# Reading a nanobody interface, one substitution at a time

The target is a putative transcription regulator from Clostridium, and the chain used here may be only one domain of it.

Target sequence: MFSLGVIIMAKLIENPKDMIFQSAKSIAKSKGIDKVNIRLVAKDCGIAVGTIYNYFPQKKDLIIAIIEDFWSGAFKEIRKHNAENKDFLAQVTSTYNCLSFYLSNFKENWIHQLSFLKADEKMAGRKKEDEYFENVYGIIVRAIENDPKISENIWDEEFTKEKFASFVFNNMLIMLRSDEKHIGFFIQCLKKILYSK

Starting nanobody: EVQLVESGGGTVQPGGSLRLSCEVSGTLFDFNIIGWDRQAPGKQRELVATITSYGFTNYADSVKGRFAISRDKDKNTVYLEMNNLKPEDTAVYYCDVFQFDFASGRMSLSWGQGTQVTVSS

Modelled complex:
């Protein structure tokens, strides 16, 4: 449609911030996020470098914007799938697949960022791991509680939902760091734990 | 640490409008995504809308075109304008933040207490 092409071009001209951002995303996807720079984006957009600085004063601002957009997209897909499915193991699988897909676009940078989610005692004044990741583990615990196929009888003083959530989360991080494509074996292990007779 | 306080919920007729507000207190990391989730009775919590620190938005398909998220950095407040409300929009709405500190590597997801939205005749 001729008017569609004109409308798209007019929209980009009317929204310079979005035009700059889309150019930067395209460069990040094709060449890697470490290759994104203001001059290359300016050249790709056909605009002056000074125009980019009005919206992204430093290179890091553009990098952060790109990272935020990819995580926002990943969370959107994870939340959409999980909102319609009370099967905990299906949620683990879909979450892993979404994270693996989105992280593959920025492998070197995201892998380093994910390493800081482990229980690492290097930082002064750090709280205990369960306090440190409480909100994330709480989401996983809620997903366990919402799955009617998981018996309440399997939990006890030592085998708690919180410890299990930590186990699932930490193993997902390990598999993401190792570039594991499929989590089939892990899911089978969880099935045996959660649904054993 | 970040604290989130929601307001603006209430009861409206189908087709009505509401504006939710989320006041954010505390220090946000440079990497932050703020958004609105909702949870209807008997359903899991679902994402409604997000806005990045640079103003880029995402919406659930069920609310796209009807809801608009915005943020006012001067007031440190995030808004959800909800138009053409339907009975299926009835839920508790939670403001949340996902953030990451590149210096320490800390990641957190926090949310507030929620505000009730009810759409009924």
């Amino acid at each position: 449609m001729f008017s569609l092409g004109v409308i798209i071009m007019a929209k980009l001209i009317e929204n310079p911030k979005d035009m700059i951002f889309q150019s930067a995303k395209s460069i990040a996807k094709s060449k890697g996020i470490d290759k994104v720079n203001i001059r290359l984006v300016a050249k790709d957009c056909g605009i002056a470098v000074g125009t980019i600085y009005n919206y992204f004063p430093q290179k890091k601002d553009l990098i952060i914007a790109i990272i935020e957009d990819f995580w926002s997209g990943a969370f959107k897909e994870i939340r959409k799938h999980n909102a319609e499915n009370k099967d905990f193991l299906a949620q683990v699988t879909s979450t892993y697949n979404c994270l693996s897909f989105y992280l593959s676009n920025f492998k070197e940078n995201w892998i380093h960022q994910l390493s800081f989610l482990k229980a690492d005692e290097k930082m002064a004044g750090r709280k205990k791991e369960d306090e440190y990741f409480e909100n994330v583990y709480g989401i996983i615990v809620r997903a366990i509680e919402n799955d009617p196929k998981i018996s309440e009888n399997i939990w006890d003083e030592e085998f708690t939902k919180e410890k299990f959530a930590s186990f699932v989360f930490n193993n997902m991080l390990i598999m993401l760091r190792s570039d594991e494509k499929h989590i089939g074996f892990f899911i089978q292990c969880l099935k045996k734990i959660l649904y054993s007779k | 640490e970040v604290q989130l306080v929601e307001s603006g919920g209430g009861t409206v007729q189908p087709g009505g409008s509401l504006r939710l507000s989320c006041e954010v207190s505390g220090t946000l990391f440079d990497f932050n995504i703020i958004g609105w989730d909702r949870q209807a009775p008997g359903k899991q919590r679902e994402l409604v809308a997000t806005i990045t620190s640079y103003g880029f938005t995402n919406y659930a398909d069920s609310v796209k075109g009807r809801f608009a998220i915005s943020r006012d950095k001067d007031k440190n407040t995030v808004y959800l304008e909800m138009n053409n409300l339907k009975p299926e929009d009835t839920a508790v709405y939670y403001c949340d933040v996902f953030q990451f500190d590149f210096a320490s590597g800390r990641m957190s997801l926090s949310w507030g207490q929620g505000t009730q939205v009810t759409v009924s005749s």

Residues are numbered sequentially along each chain as shown, not by an antibody scheme. Every structure here is computed, and so is every outcome: a gain or loss means that a structure prediction model rates the variant's interface higher or lower, and nothing has been measured.

## Across CDR1 and CDR3

Trial 1 makes two substitutions in the nanobody, D30->F/F100->H. D30 sits in CDR1, the first binding loop, and forms a salt bridge with the target's K60. F100 sits in CDR3, the third loop, and packs against the target's Q113. So one substitution removes a charge, and the other trades a greasy ring for a more polar one.

The predicted effect is strongly negative, and the template stays as it is. The model no longer places the nanobody with confidence, so no new contacts can be read for F30 or H100. Losing the charge partner of K60 may contribute, but the pair was tested together and neither change can be singled out.

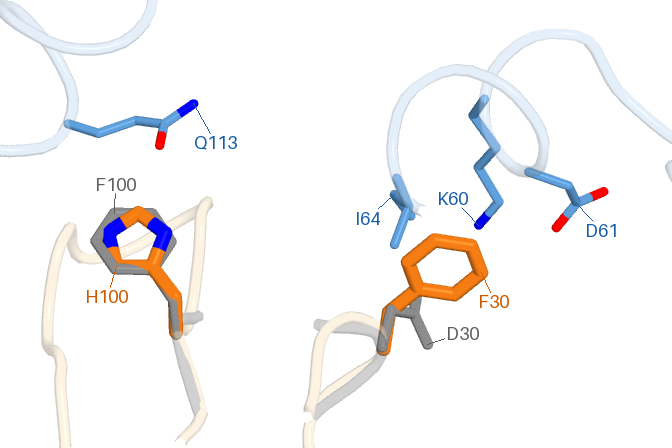
Trial 1, D30->F/F100->H: the variant laid onto the earlier design's pose, with old side chains in gray, new ones in orange and target residues K60, D61, I64 and Q113 in blue. Each close-up shows one of several predicted models, with close polar atoms joined by dashes; the text follows the consensus of the predictions, so the two can differ.

Trial 2 stays with the same template and makes F102->D/L109->I, both in CDR3. F102 packs on the target's I64, I67 and Q113. L109 packs on I139, and its backbone hydrogen-bonds to N135. The first substitution puts a negative charge where a ring was; the second only reshapes a nonpolar side chain.

Again the predicted effect is negative by a wide margin, and the template is kept. The predicted placement becomes unreliable, which leaves the new contacts unknown. A charge facing I64 and I67 is a plausible cause, since carboxylates sit poorly against nonpolar side chains, though L109->I came along with it and is not cleared.

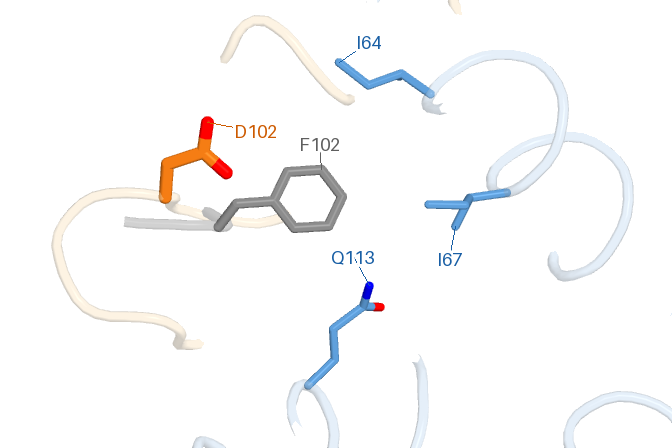
Trial 2, F102->D: the variant laid onto the earlier design's pose, with target residues I64, I67 and Q113.

## Where CDR1 meets CDR2

Trial 3 makes F31->I/T50->A. F31, in CDR1, lies across the target's I64, I67, E68 and W71. T50, in CDR2, the second loop, hydrogen-bonds to the target's S72. Both new side chains are smaller, and the second gives up a polar group.

Here the predicted effect is positive, and clearly so. I31 and A50 are both carried forward. I31 still packs on I67 and E68 but no longer on I64 or W71, while A50 hardly meets S72. Elsewhere, the nanobody's Y54 stops packing on E68, and F102 stops packing on I64. Fewer contacts do not explain a gain. Perhaps the smaller side chains relieve crowding, but that is a guess about the pair.

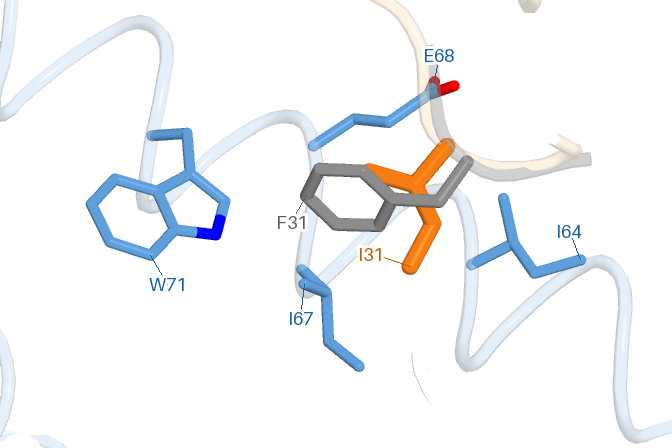
Trial 3, F31->I: a close-up with target residues I64, I67, E68 and W71.

## The CDR2 tyrosine and its surroundings

Trial 4 takes the new template and changes one residue, Y54->L. Y54, in CDR2, is busy. Its ring packs among the target's F56, D61, I64 and A65, its side chain hydrogen-bonds to D61, and its backbone hydrogen-bonds to K17. Leucine is nonpolar too, but it has no ring and no hydroxyl.

The predicted effect is heavily negative, and Y54 stays in the template. No dependable placement emerges for L54. As a single substitution, this one can be read directly: the likely loss is the aromatic surface, the hydrogen bond to D61, or both.

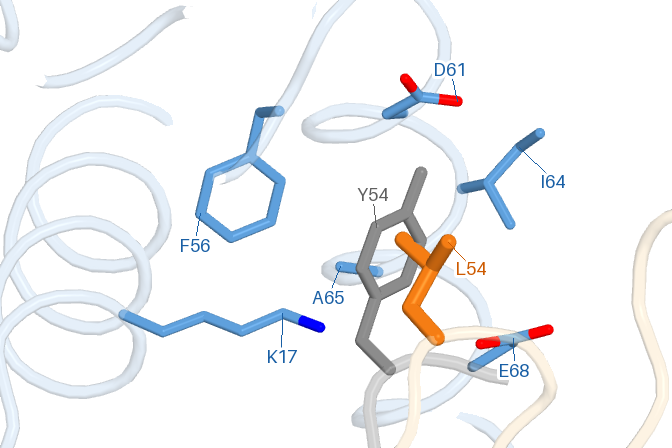
Trial 4, Y54->L: a close-up with target residues K17, F56, D61, I64, A65 and E68.

Trial 5 returns to Y54 with a different replacement, Y54->H/M107->S. Histidine keeps a ring, though a smaller and more polar one. M107, in CDR3, packs on the target's F133, and serine is much shorter and polar.

The predicted effect is a large loss, so neither substitution is kept. The model cannot settle where the variant sits, and H54 and S107 have no readable contacts. Histidine may not replace tyrosine's combination of broad ring and hydroxyl, but the shortened residue 107 could also be responsible.

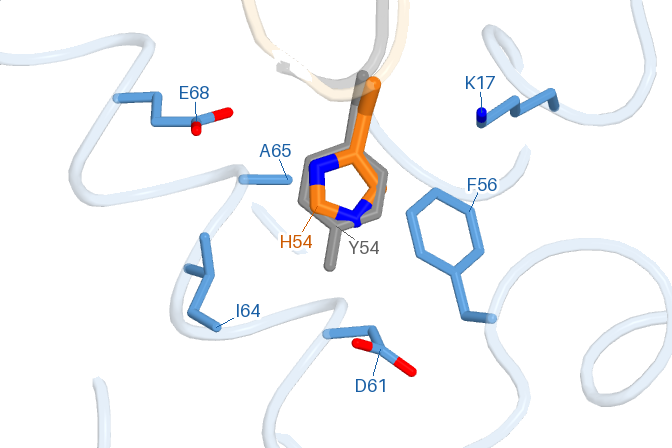
Trial 5, Y54->H: a close-up with target residues K17, F56, D61, I64, A65 and E68.

Trial 6 moves two positions along CDR2, to F56->W. This is the nanobody's F56, not the target's residue of the same number. It packs on the target's K17, D18 and F21. Tryptophan is also aromatic, but larger.

The result is strongly negative in prediction, and the template keeps its phenylalanine. Confidence in the placement disappears, and W56 cannot be assigned contacts. Since the aromatic character is retained, the added size is the likelier problem.

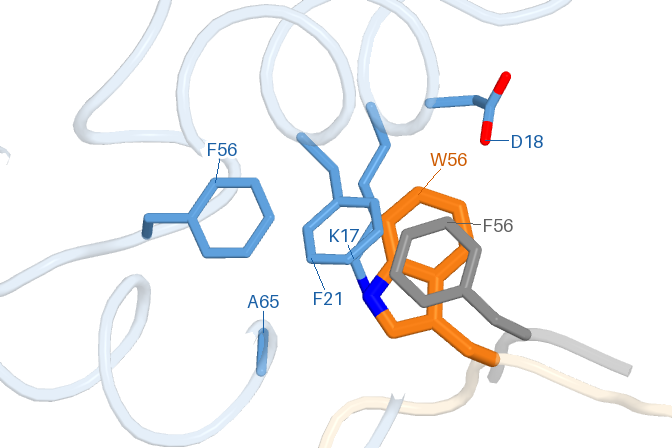
Trial 6, F56->W: a close-up with target residues K17, D18, F21, F56 and A65.

Trial 7 makes I33->E/T52->S. I33, in CDR1, packs on the target's E68, W71 and S72. T52, in CDR2, packs on E68 as well. Glutamate brings a negative charge; serine is simply threonine without its methyl group.

A large negative effect is predicted, and the template is unchanged. The pose is no longer trustworthy, so nothing can be said about where E33 and S52 would rest. A likely contributor is repulsion between E33 and the target's E68, two negative charges in one neighborhood. The lost methyl at position 52 was not tested separately.

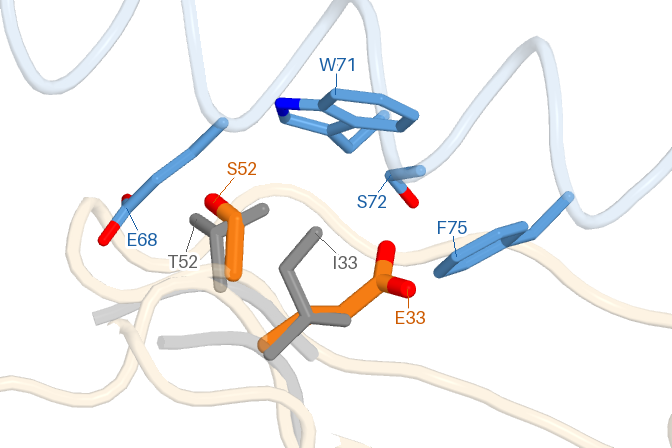
Trial 7, I33->E/T52->S: the variant laid onto the earlier design's pose, with target residues E68, W71, S72 and F75.

## CDR3 and CDR2 in combination

Trial 8 makes F98->Y/M107->Y, both in CDR3. F98 packs on the target's W71 and F75, while M107 packs on F133. One substitution adds a hydroxyl to an existing ring; the other swaps a flexible chain for a rigid ring.

The predicted effect is severely negative, and F98 and M107 remain. Neither tyrosine has a contact that can be trusted, because the overall placement is uncertain. The extra hydroxyl may be unwelcome beside W71 and F75, or the ring at 107 may fit badly; the trial cannot separate the two.

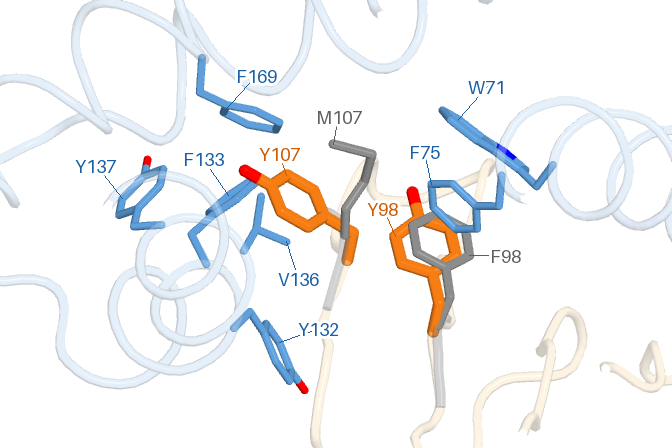
Trial 8, F98->Y/M107->Y: the variant laid onto the earlier design's pose, with target residues W71, F75, Y132, F133, V136, Y137 and F169.

Trial 9 makes Y54->K/F100->W. Y54 still has its packing against the target's F56, D61, I64 and A65, plus its hydrogen bonds to D61 and K17. F100 now packs on L114. Lysine could in principle pair with D61's negative charge, while tryptophan enlarges the ring at 100.

Even so, the predicted effect is strongly negative, and the template stands. The model offers no firm placement for K54 or W100. An attractive charge may not make up for losing tyrosine's ring, though the bulkier residue 100 shares the suspicion.

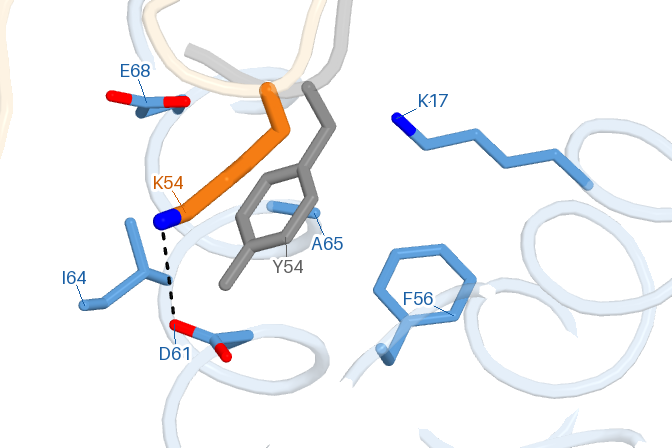
Trial 9, Y54->K: a close-up with target residues K17, F56, D61, I64, A65 and E68.

Trial 10 is a single substitution, S53->H. S53, in CDR2, hydrogen-bonds to the target's E68 twice over, once through its backbone and once through its side chain. Histidine can also hydrogen-bond, but it is considerably larger.

The outcome is a steep predicted loss, and S53 is retained. Without a confident placement, it is unclear whether H53 reaches E68 at all. Because histidine is still polar, its bulk is the more likely difficulty.

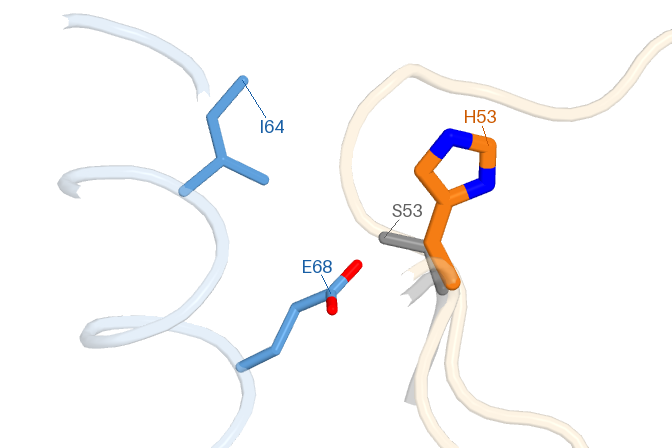
Trial 10, S53->H: a close-up with target residues I64 and E68.

Trial 11 goes back to the far end of CDR3 with L109->E. L109 now packs on the target's V136, and its backbone hydrogen-bonds to N135. The substitution puts a charged side chain beside that valine.

The predicted effect is negative, and large. L109 stays. The variant's position is not predicted reliably, so E109 has no contacts to report. The simplest inference is that a negative charge is poorly suited to a nonpolar patch.

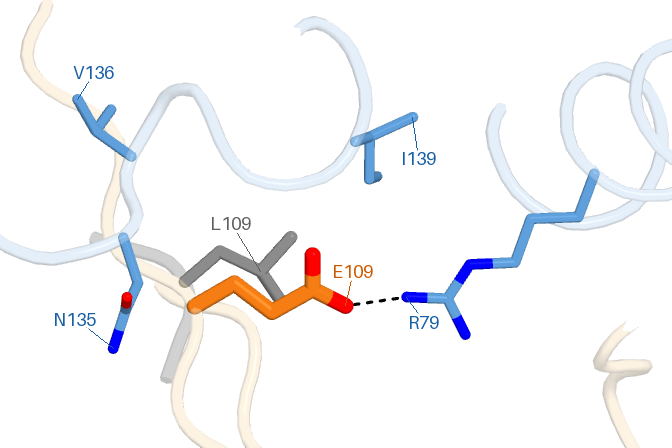
Trial 11, L109->E: a close-up with target residues R79, N135, V136 and I139.

Trial 12 makes T52->N/M107->V. T52 packs on the target's E68, and M107 packs on F133. Asparagine is more polar than threonine; valine stays nonpolar but is shorter than methionine.

Once more a large negative effect is predicted, and both original residues stay. The placement falls apart in the model, hiding whatever N52 and V107 might touch. Valine's shorter reach may matter, but these modest changes give no clear explanation.

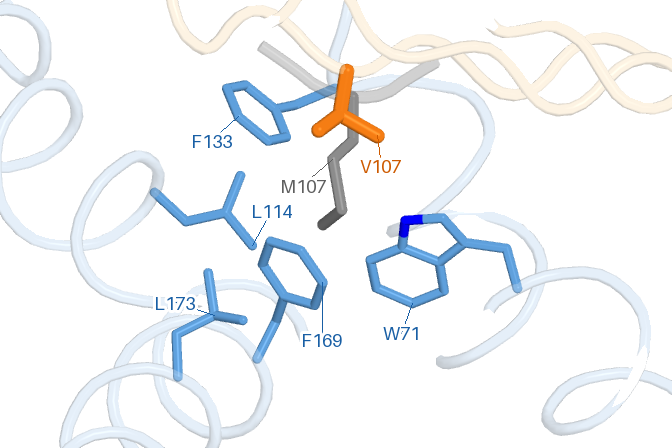
Trial 12, M107->V: the variant laid onto the earlier design's pose, with target residues W71, L114, F133, F169 and L173.

## The tip of CDR3 and the edge of CDR1

Trial 13 is F102->P alone. F102 packs on the target's I67 and Q113. Proline is smaller and restricts the backbone, so both the side chain and the loop could be affected.

The predicted effect is negative, though this is a plain loss rather than a collapse, and F102 is kept. P102 finds no lasting contact. M107 also leaves F133, L109 loses its backbone hydrogen bond to N135, and W111 stops packing on N135. The framework residue Q44 does gain packing on A83. The likely reason is the loss of side-chain reach, possibly along with a shifted loop.

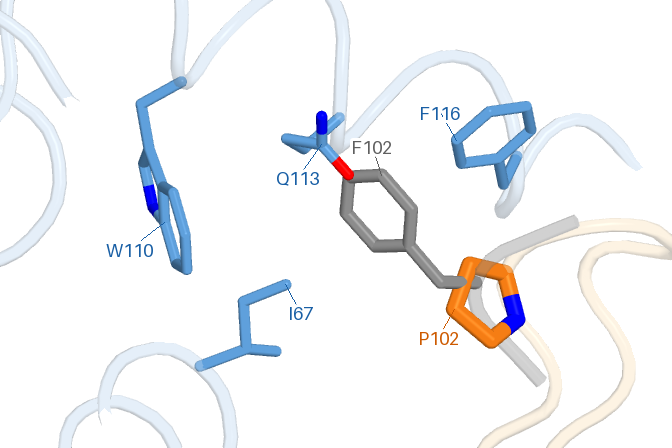
Trial 13, F102->P: a close-up with target residues I67, W110, Q113 and F116.

Trial 14 is F29->I. F29, in CDR1, packs on the target's Y132. Isoleucine is nonpolar as well, but it has no ring.

A plain negative effect is predicted, and the template is untouched. I29 has no stable partner on the target, and M107 loses its packing on F133. A reasonable inference is that isoleucine lacks the flat aromatic surface that phenylalanine offers Y132.

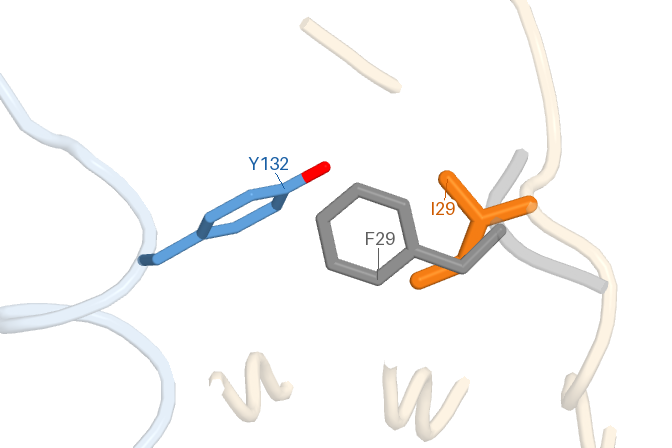
Trial 14, F29->I: a close-up with target residue Y132.

Trial 15 makes F98->Y/S110->N. F98 packs on the target's W71 and F75, while S110 only grazes N135. The tyrosine is the one already seen at position 98, now with a different companion.

The predicted effect is strongly negative, and both substitutions are dropped. As the model is unsure of the pose, neither new residue's surroundings are known. A hydroxyl near W71 and F75 is again a possible cause, but asparagine's larger side chain was present too.

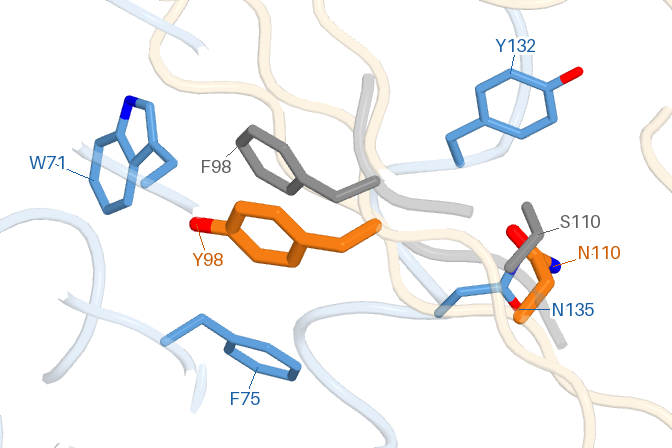
Trial 15, F98->Y/S110->N: a close-up with target residues W71, F75, Y132 and N135.

## The base of CDR3

Trial 16 is L109->F. In the template, L109 packs on the target's V136 and makes a backbone hydrogen bond to N135. Phenylalanine remains nonpolar and adds a ring.

The predicted effect is positive, a clear gain, and F109 joins the template. It packs on F75, V136 and I139, keeps the bond to N135 and adds a backbone-to-backbone hydrogen bond with E134. Nearby, M107 forms a similar bond with E134, S108 packs on E134, and Q44 packs on A83. The larger nonpolar surface probably suits this patch.

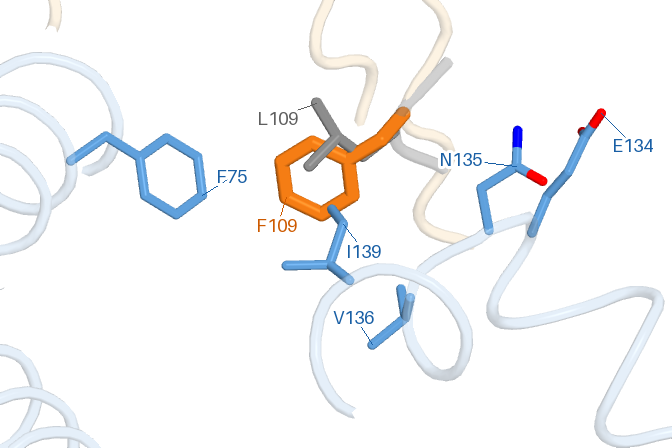
Trial 16, L109->F: a close-up with target residues F75, E134, N135, V136 and I139.

Trial 17 makes F100->L/F102->M. F100 packs on the target's W71 and F116, and F102 on I67 and L114. Both rings give way to flexible nonpolar chains.

This pair has a positive predicted effect, again a clear one, and L100 and M102 are carried forward. Yet L100 has only slight contact with W71, and M102 keeps I67 but not L114. The contacts do not explain the improvement, nor does the trial show which substitution matters.

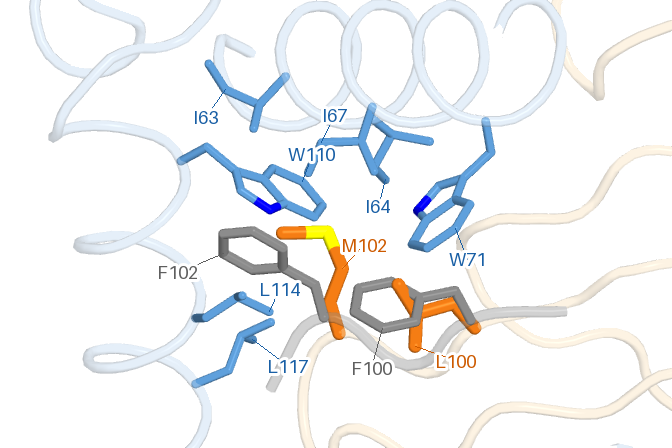
Trial 17, F100->L/F102->M: a close-up with target residues I63, I64, I67, W71, W110, L114 and L117.

Trial 18 makes I31->F/F109->N. The first restores the starting residue in CDR1, where I31 packs on I67 and E68. The second replaces F109, with its packing on F75, V136 and I139 and its backbone bonds to E134 and N135, by a small polar residue.

The predicted effect is strongly negative, so I31 and F109 stay. The pose loses its certainty, and no contacts can be assigned. Asparagine's poor match to the nonpolar patch is a likely factor, but the returning F31 may also contribute.

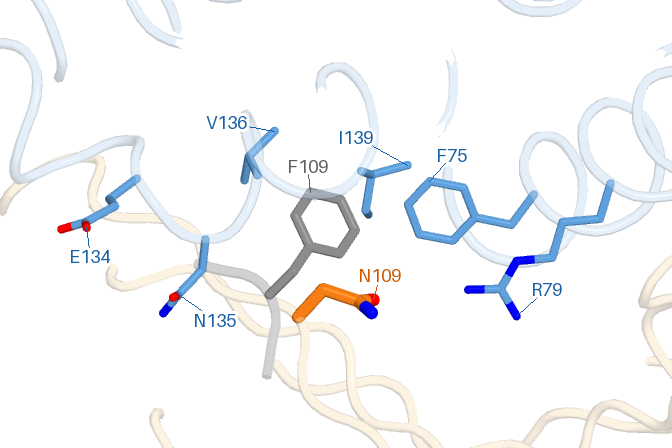
Trial 18, F109->N: a close-up with target residues F75, R79, E134, N135, V136 and I139.

## What this target wants from a binder

The best design overall is the template from trial 17, carrying F31->I, T50->A, F100->L, F102->M and L109->F. Its predicted gain over the start is large, and its modelled interface is confident.

Final nanobody: EVQLVESGGGTVQPGGSLRLSCEVSGTLFDINIIGWDRQAPGKQRELVAAITSYGFTNYADSVKGRFAISRDKDKNTVYLEMNNLKPEDTAVYYCDVFQLDMASGRMSFSWGQGTQVTVSS

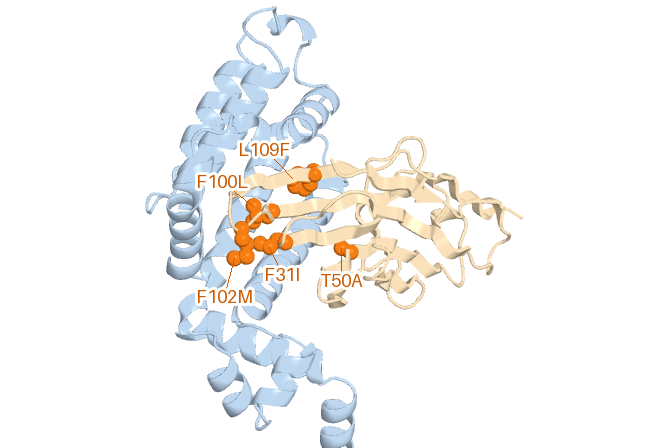
The whole final complex, with the target in pale blue, the nanobody in pale orange and the side chains that differ from the start as orange spheres.

The predictions favor a tyrosine at nanobody position 54, set among the target's F56, D61, I64 and A65. Leucine alone fails there, and histidine and lysine fail in company. Beside it, they favor phenylalanine over tryptophan at 56, and serine over histidine at 53, facing E68.

At 109, they favor a large nonpolar side chain against F75, V136 and I139. Phenylalanine improves on leucine, glutamate fails alone, and asparagine fails in a pair. At 102, a flexible nonpolar residue near I67 looks suitable: methionine arrives with a gain, proline loses alone, and aspartate fails in a pair. Leucine at 100 belongs to the same gain as methionine, so its own value is unsettled. Phenylalanine at 29 is favored over isoleucine.

Other lessons are softer. Isoleucine at 31 came with alanine at 50. Keeping F98, M107, I33 and T52 looks prudent, but their replacements were only tested in pairs. The modelled salt bridges from the nanobody's D37 to R79 and from its D61 to K80 also seem worth preserving, though no trial tests them.

What to avoid, on these predictions, is a charge against the nonpolar patches, added negative charge near E68, and extra bulk at 53 or 56. Whether any of these designs binds remains unknown.